Designing a minibinder for the ribonuclease P protein

The surface covered by the binder ran across a β-sheet, along its exposed edge and onto the neighbouring helices and loops, mixing hydrophobic side chains with lysines and arginines. It belonged to the protein component of ribonuclease P from Gammaproteobacteria. The starting design, a 63-residue minibinder, met this surface with its first helix and a short strand.

Target sequence: MTEANTETPSSHRFRHPSRIPDKASFGRVFKQANRSRDKMFTILYRDNRSNKARLGLAVSKKNCRKATGRNRLKRIIRESFRDEQGHLSGIDIVVLNQPAATNANNKALFLSLKKHWQHCSDQTPKTAG

Starting binder sequence: PSEEELEMYELMAQMYMLEIMEAARESEEARREAMREFRRFQRATGGLFDVEFGDEDLSFEEQ

Backbone model:
């Protein structure tokens, strides 16, 4: 059975996910992906085409089942990002939680995020602005 | 779902977030489209993540 990709002509169409990537595609993508990872968080990052830092969150319900816990993590992540965003200009960043973040104290979470922000900055050199 | 399936969903979520970041480099319309595709993935898998992206106000509006 063939699924036709007929929406391609001159319509304003980008990446349509009617296709599910196969497992080999995952491996190739992740070898090229900008990731920073520890026990608390996985960080995805990419230089953007602006002079602003931008934050995204993907907070897993499987890794943190209680909504209050997820709201706490989001608040800490946003606060840490706000404190450091001057060093992150020109970078898009997405934070995903790992299971250990759920029961970590605030100090440990902020320390983990600070190391991640430094890594993102180091690996995405914006010239001396 | 098995542990292998959960690992696959986690990897797929990371792939979708990477696609959103790539689309955002092209245009806001492309970003929104990629975000819609991630929401479709979430519906298909039971809503495994709280997700936000591209809201520049997140940098400045939290109190």

All structures and outcomes here came from computational prediction, not from an assay. Each mutant was made from, and compared with, the best design so far, called the reference.

The complex with the binder bearing M21T+E37V was predicted to be far looser than with the starting reference. In the binder's first helix, Met21 had rested against target Leu44, Tyr45, Arg46, Asp92 and Val94, whereas threonine reached only Asp92. Binder Glu37 had merely grazed the target, so lost packing at 21 seemed the likelier cause, although neither mutation was tested alone.

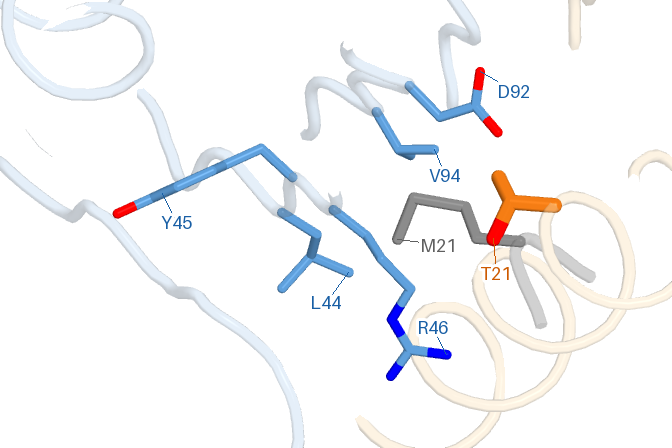
M21T is shown with the old side chain gray, the new one orange, and target Leu44, Tyr45, Arg46, Asp92 and Val94 blue. Only one of the repeated predictions is pictured each time, with dashes for its possible hydrogen bonds; the text counts only contacts that most of the models share.

As for R25P+F49Q+F53V, this mutant was predicted to bind far more loosely, and it could not be placed reliably on the target. Binder Arg25 had formed a salt bridge with target Asp47, while the phenylalanines had covered target Ala58, Ser60, Asp92 and Val94. Proline may have disturbed the helix just as that aromatic packing was removed.

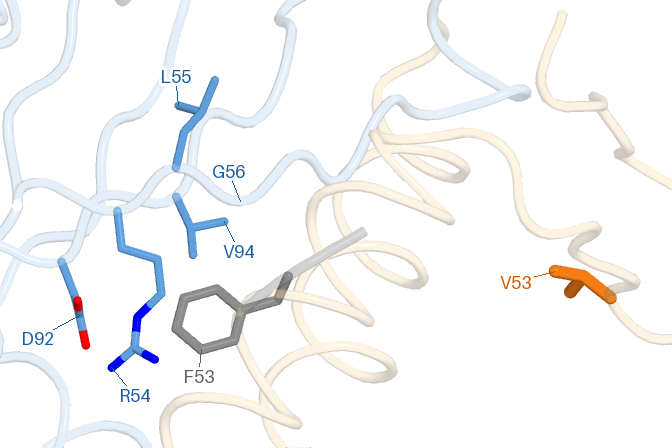
F53V is overlaid on the earlier pose, near target Gly56, Asp92 and Val94.

Introducing E28D into the binder raised its predicted affinity, and this mutant became the reference. Neither glutamate nor aspartate at this second-helix position touched the target consistently, so the contacts did not explain the gain.

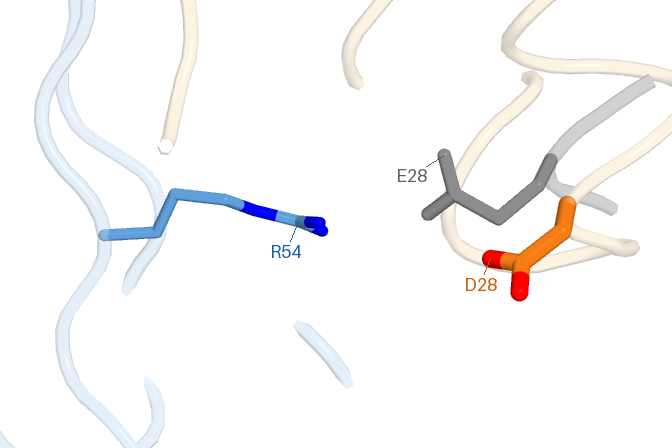
E28D is shown with target Arg54.

The binder bearing L6R+E7R+R25L underperformed the reference in the prediction. Binder position 6 lost its packing against target Lys62, position 7 stayed out of contact, and Leu25 exchanged the salt bridge to target Asp47 for contact with Asn48. New arginines may also have suited this basic target poorly.

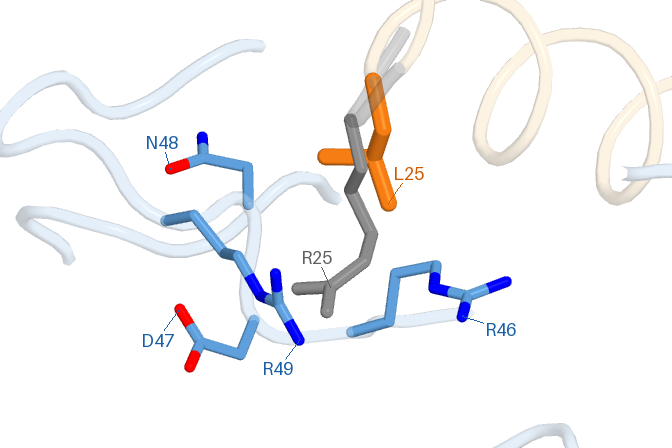
R25L is shown with target Arg46, Asp47, Asn48 and Arg49.

Carrying L6Y+D50E, the binder was expected to attach more firmly, and both mutations were kept. Binder Tyr6 still lay against target Lys62 and added a hydrogen bond to Ser60. On the binder's strand, the longer Glu50 retained the backbone bond to target Val59 and the salt bridges to Arg70 and Lys74, and also reached Lys61. The binder shifted too, and the credit could not be divided.

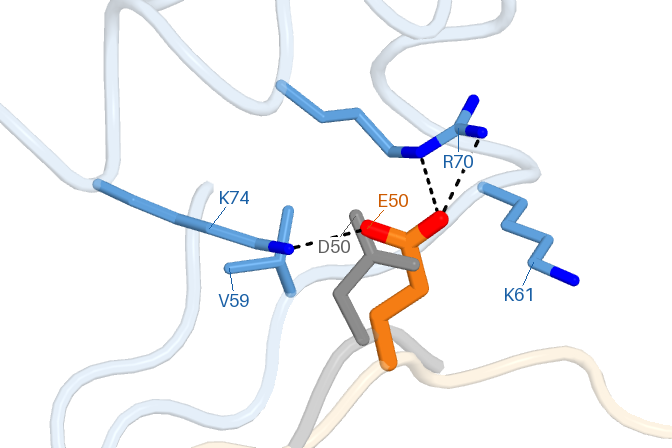
D50E is shown with target Val59, Lys61, Arg70 and Lys74.

With L11E, the binder was predicted to bind about as before, and the reference stood. Binder Leu11 had contacted target Phe26, Phe30 and Leu44, while glutamate only brushed Phe26 and Arg35. That hydrophobic packing apparently contributed less than the structure suggested.

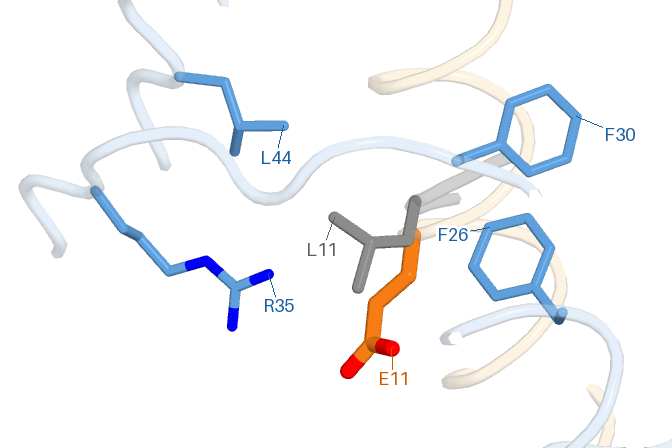
L11E is shown with target Phe26, Phe30, Arg35 and Leu44.

The complex formed with the E10D+F53V mutant was computed to be far looser. Binder Glu10 had hydrogen-bonded to target Asn63 and leaned on Leu96, and the shorter aspartate did neither. Binder Val53 found target Ala58, but the pose moved and binder Tyr6 lost its hydrogen bond. Preserving charge had not preserved the contacts.

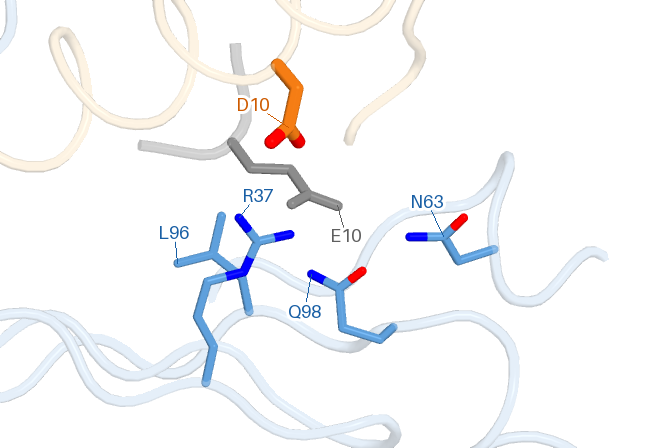
E10D is shown with target Arg37, Asn63, Leu96 and Gln98.

For L11F+E50D+E52D, the prediction was much weaker binding. Both shortened acids lost their salt bridges to target Lys74, and binder position 52 also lost its backbone bond to target Leu57. In the shifted pose, binder Phe11 touched target Lys23 and Phe26 but not Phe30 or Leu44. The strand probably benefited from glutamate's reach, though no mutation was isolated.

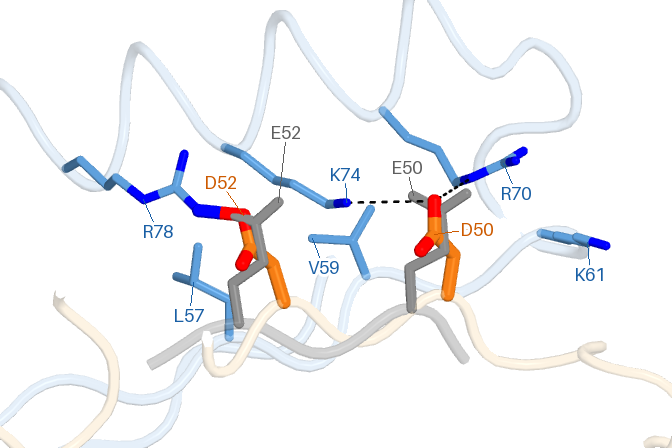
E50D and E52D are shown with target Leu57, Val59, Arg70, Lys74 and Arg78.

Introducing M8R+M15A+E19R lowered the modelled affinity. Along the binder's first helix, position 8 let go of target Ile20 and Phe26, and the small Ala15 touched target Phe26 in place of Val29 and Leu44. Reversing the charge at binder position 19 removed a salt bridge to target Arg46. Any of these losses could have contributed.

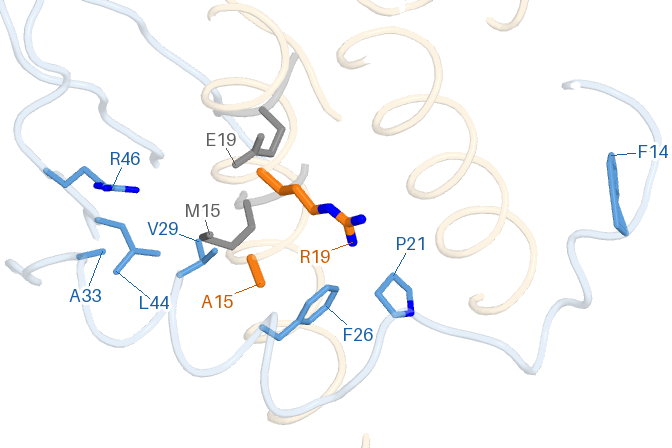
M15A and E19R are shown with target Phe26, Val29, Leu44 and Arg46.

The binder bearing Y9I+F49Y fell far below the reference in predicted binding. Binder position 9 lost contact with target Ile20, and the ring at 49, now carrying a hydroxyl, moved from target Leu96 to Ala58 while staying on Ser60. The whole binder shifted and its Tyr6 lost its hydrogen bond, suggesting that the cost spread beyond the mutated sites.

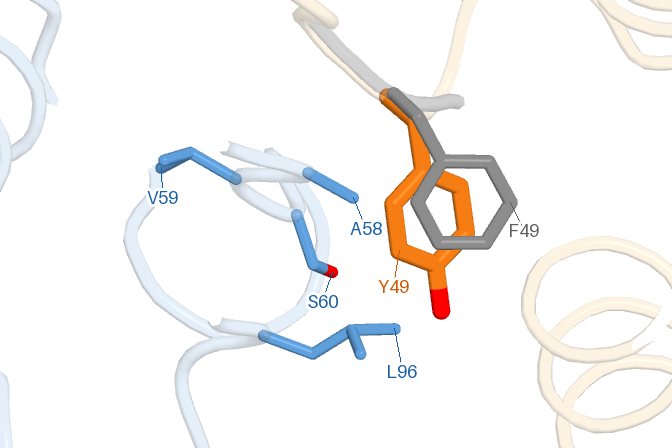
F49Y is shown with target Ala58, Val59, Ser60 and Leu96.

Carrying R40K+E50K, the binder was expected to attach far less firmly. Binder position 40 had no lasting contact before or after. Binder Lys50, however, lost everything glutamate had held, including the backbone bond to target Val59, and the pose changed. Repulsion from target Arg70 and Lys74 was the likely reason.

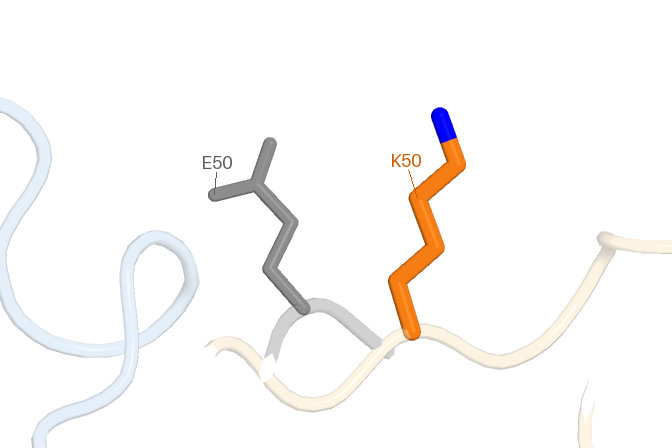
E50K is shown with the old binder overlaid on the new pose and no target residue near enough to draw.

With L48R, predicted binding stayed about the same, and the mutation was not kept. This binder loop residue bonded to target Lys61 backbone to backbone in both designs, which probably explained its tolerance of a very different side chain.

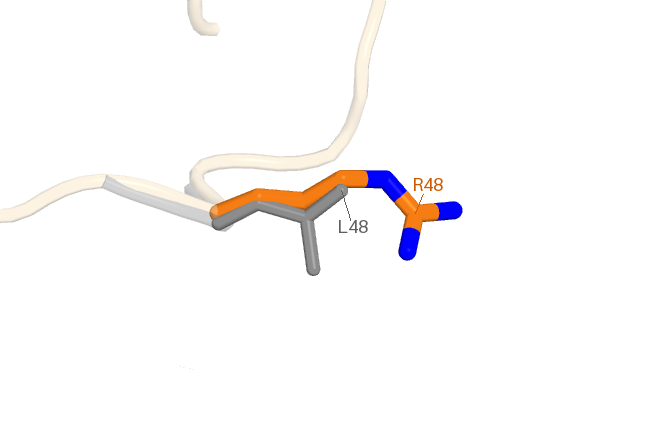
L48R is shown with no target residue near enough to draw.

The complex with the binder bearing E52W+F53T+G54Y was predicted to be much looser. Binder Trp52 kept the backbone bond to target Leu57 and lay against Lys74 and Arg78, but could not form salt bridges with them. Binder Thr53 made little contact, and Tyr54 added packing against target Leu55. Extra bulk apparently did not make up for the lost charge pairing.

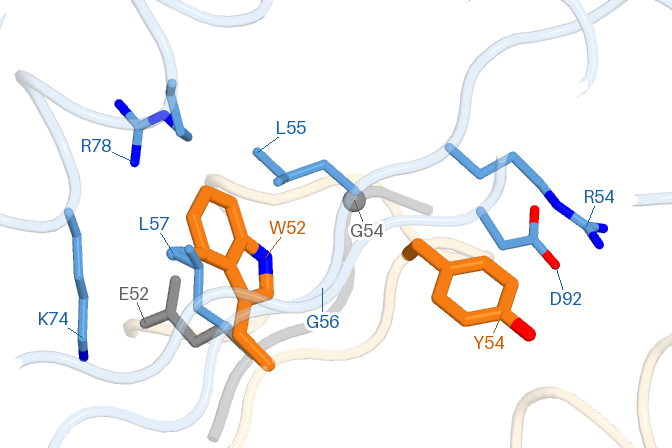
E52W and G54Y are shown with target Leu55, Leu57, Lys74 and Arg78.

As for M15L+A34L+G54P, this mutant was predicted to bind more tightly and became the reference. Binder Leu15 kept target Leu44 and exchanged Val29 for Phe26, while Leu34 brought the binder's second helix onto target Phe30. Binder Pro54, lacking an amide hydrogen, gave up a backbone bond to target Leu55 but rested against it and Arg54. Binder Tyr16 also settled on both target phenylalanines. Better hydrophobic coverage plausibly explained the joint gain.

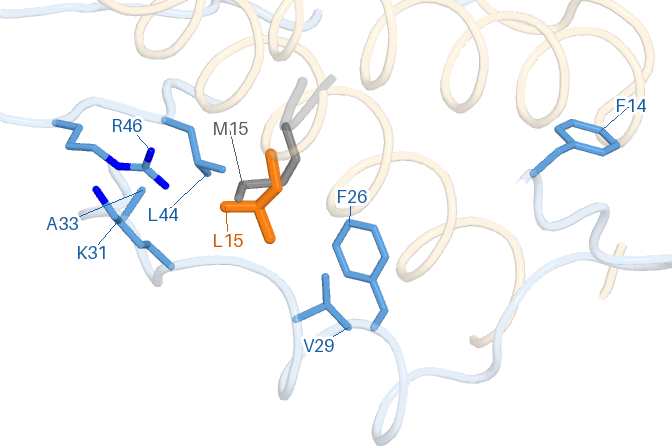
M15L is shown with target Phe26, Val29 and Leu44.

Introducing M21W+E50K sharply lowered the predicted affinity and left the binder's placement uncertain. Binder Met21 had fitted against target Arg54 and Asp92, where tryptophan may have been too bulky. Lysine at 50 again put positive charge where an acid had met basic residues, though the new contacts could not be read.

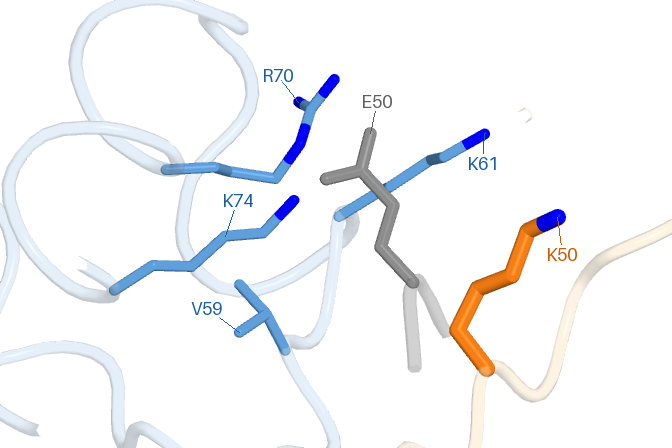
E50K is overlaid on the earlier pose, near target Val59, Lys61, Arg70 and Lys74.

The binder bearing Y6R+E10Q+P54T greatly underperformed the reference in the model. Binder Arg6 lost the hydrogen bond to target Ser60 and only skimmed the like-charged Lys62, and binder Gln10 lost the bond to target Gln98. Binder Thr54 restored backbone pairing with target Leu55, apparently too little to compensate.

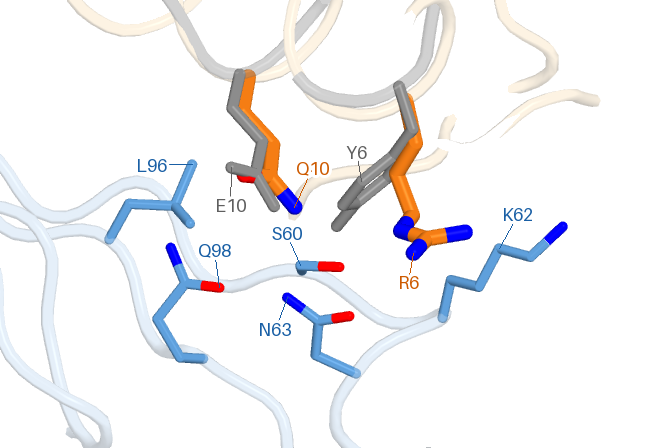
E10Q and Y6R are shown with target Ser60, Lys62, Leu96 and Gln98.

Carrying Q14Y+Q63D, the binder was expected to attach much less firmly. The amide of binder Gln14 had hydrogen-bonded to the backbone of target Thr42 and Val94; tyrosine occupied the same site without those bonds. Since binder position 63 made no stable contact either way, their loss was the likelier cause.

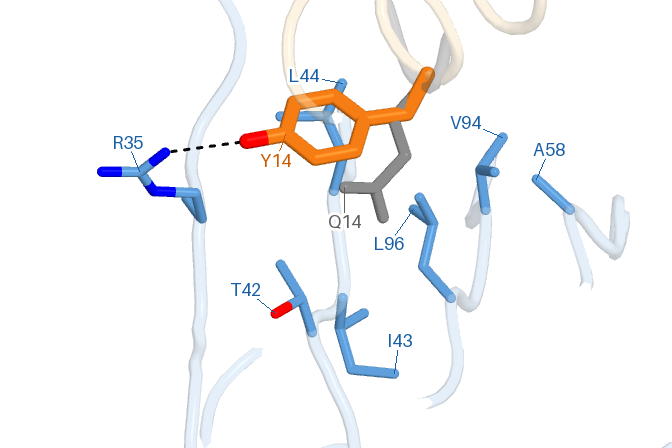
Q14Y is shown with target Thr42, Leu44, Val94 and Leu96.

With E50Y, the binder was predicted to bind less readily. Tyrosine kept the backbone bond to target Val59 and contact with Lys61 and Arg70, but lost the salt bridges to Arg70 and Lys74. As a single mutation, it offered the cleanest evidence that the acid itself mattered.

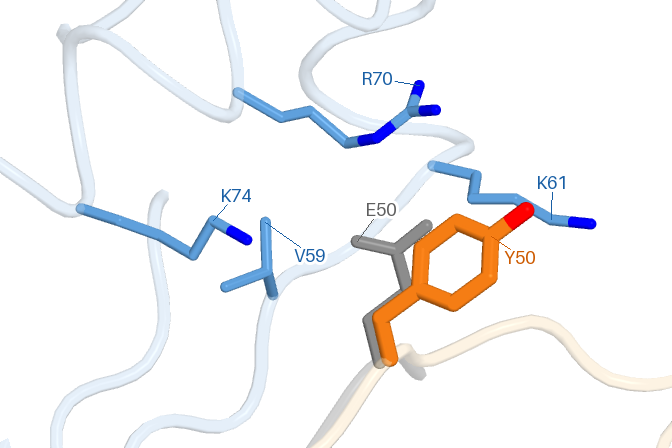
E50Y is shown with target Val59, Lys61, Arg70 and Lys74.

The best design overall carried L6Y+M15L+E28D+A34L+D50E+G54P. It was predicted to bind far better than the starting design, with a confidently modelled interface.

Final binder sequence: PSEEEYEMYELMAQLYMLEIMEAARESDEARRELMREFRRFQRATGGLFEVEFPDEDLSFEEQ

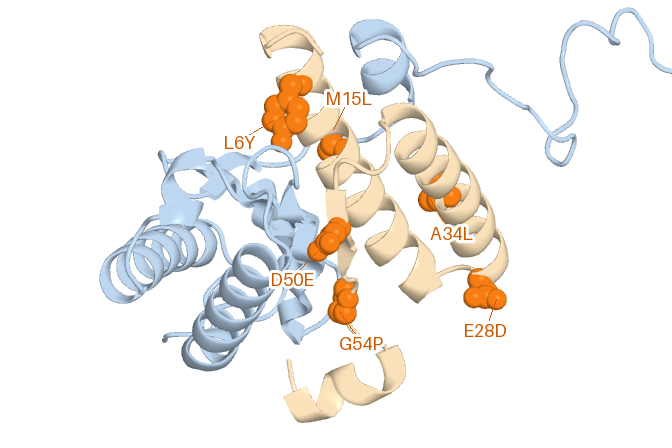
The final complex is shown with the target pale blue, the binder pale orange and the mutated side chains as orange spheres.

Taken together, the predictions favored a binder strand paired with the backbone of target Leu57 and Val59, with glutamates at 50 and 52 reaching target Arg70, Lys74 and Arg78. On the binder's first helix, they favored hydrogen-bonding side chains: Tyr6 for target Ser60, Glu10 for target Gln98, and Gln14 for the backbone of the target's sheet. They also favored an acid at binder position 19 for target Arg46, and hydrophobic packing from binder Leu15, Met21, Leu34, Phe49 and Pro54. Most of these preferences were inferred from combined mutations, while binder positions 11 and 48 each tolerated a charged replacement.

The predictions argued against positive charge at binder positions 6, 19 and 50, against shortening or neutralizing the glutamates at 10, 50 and 52, and against trading a well-placed salt bridge or hydrogen bond for aromatic bulk.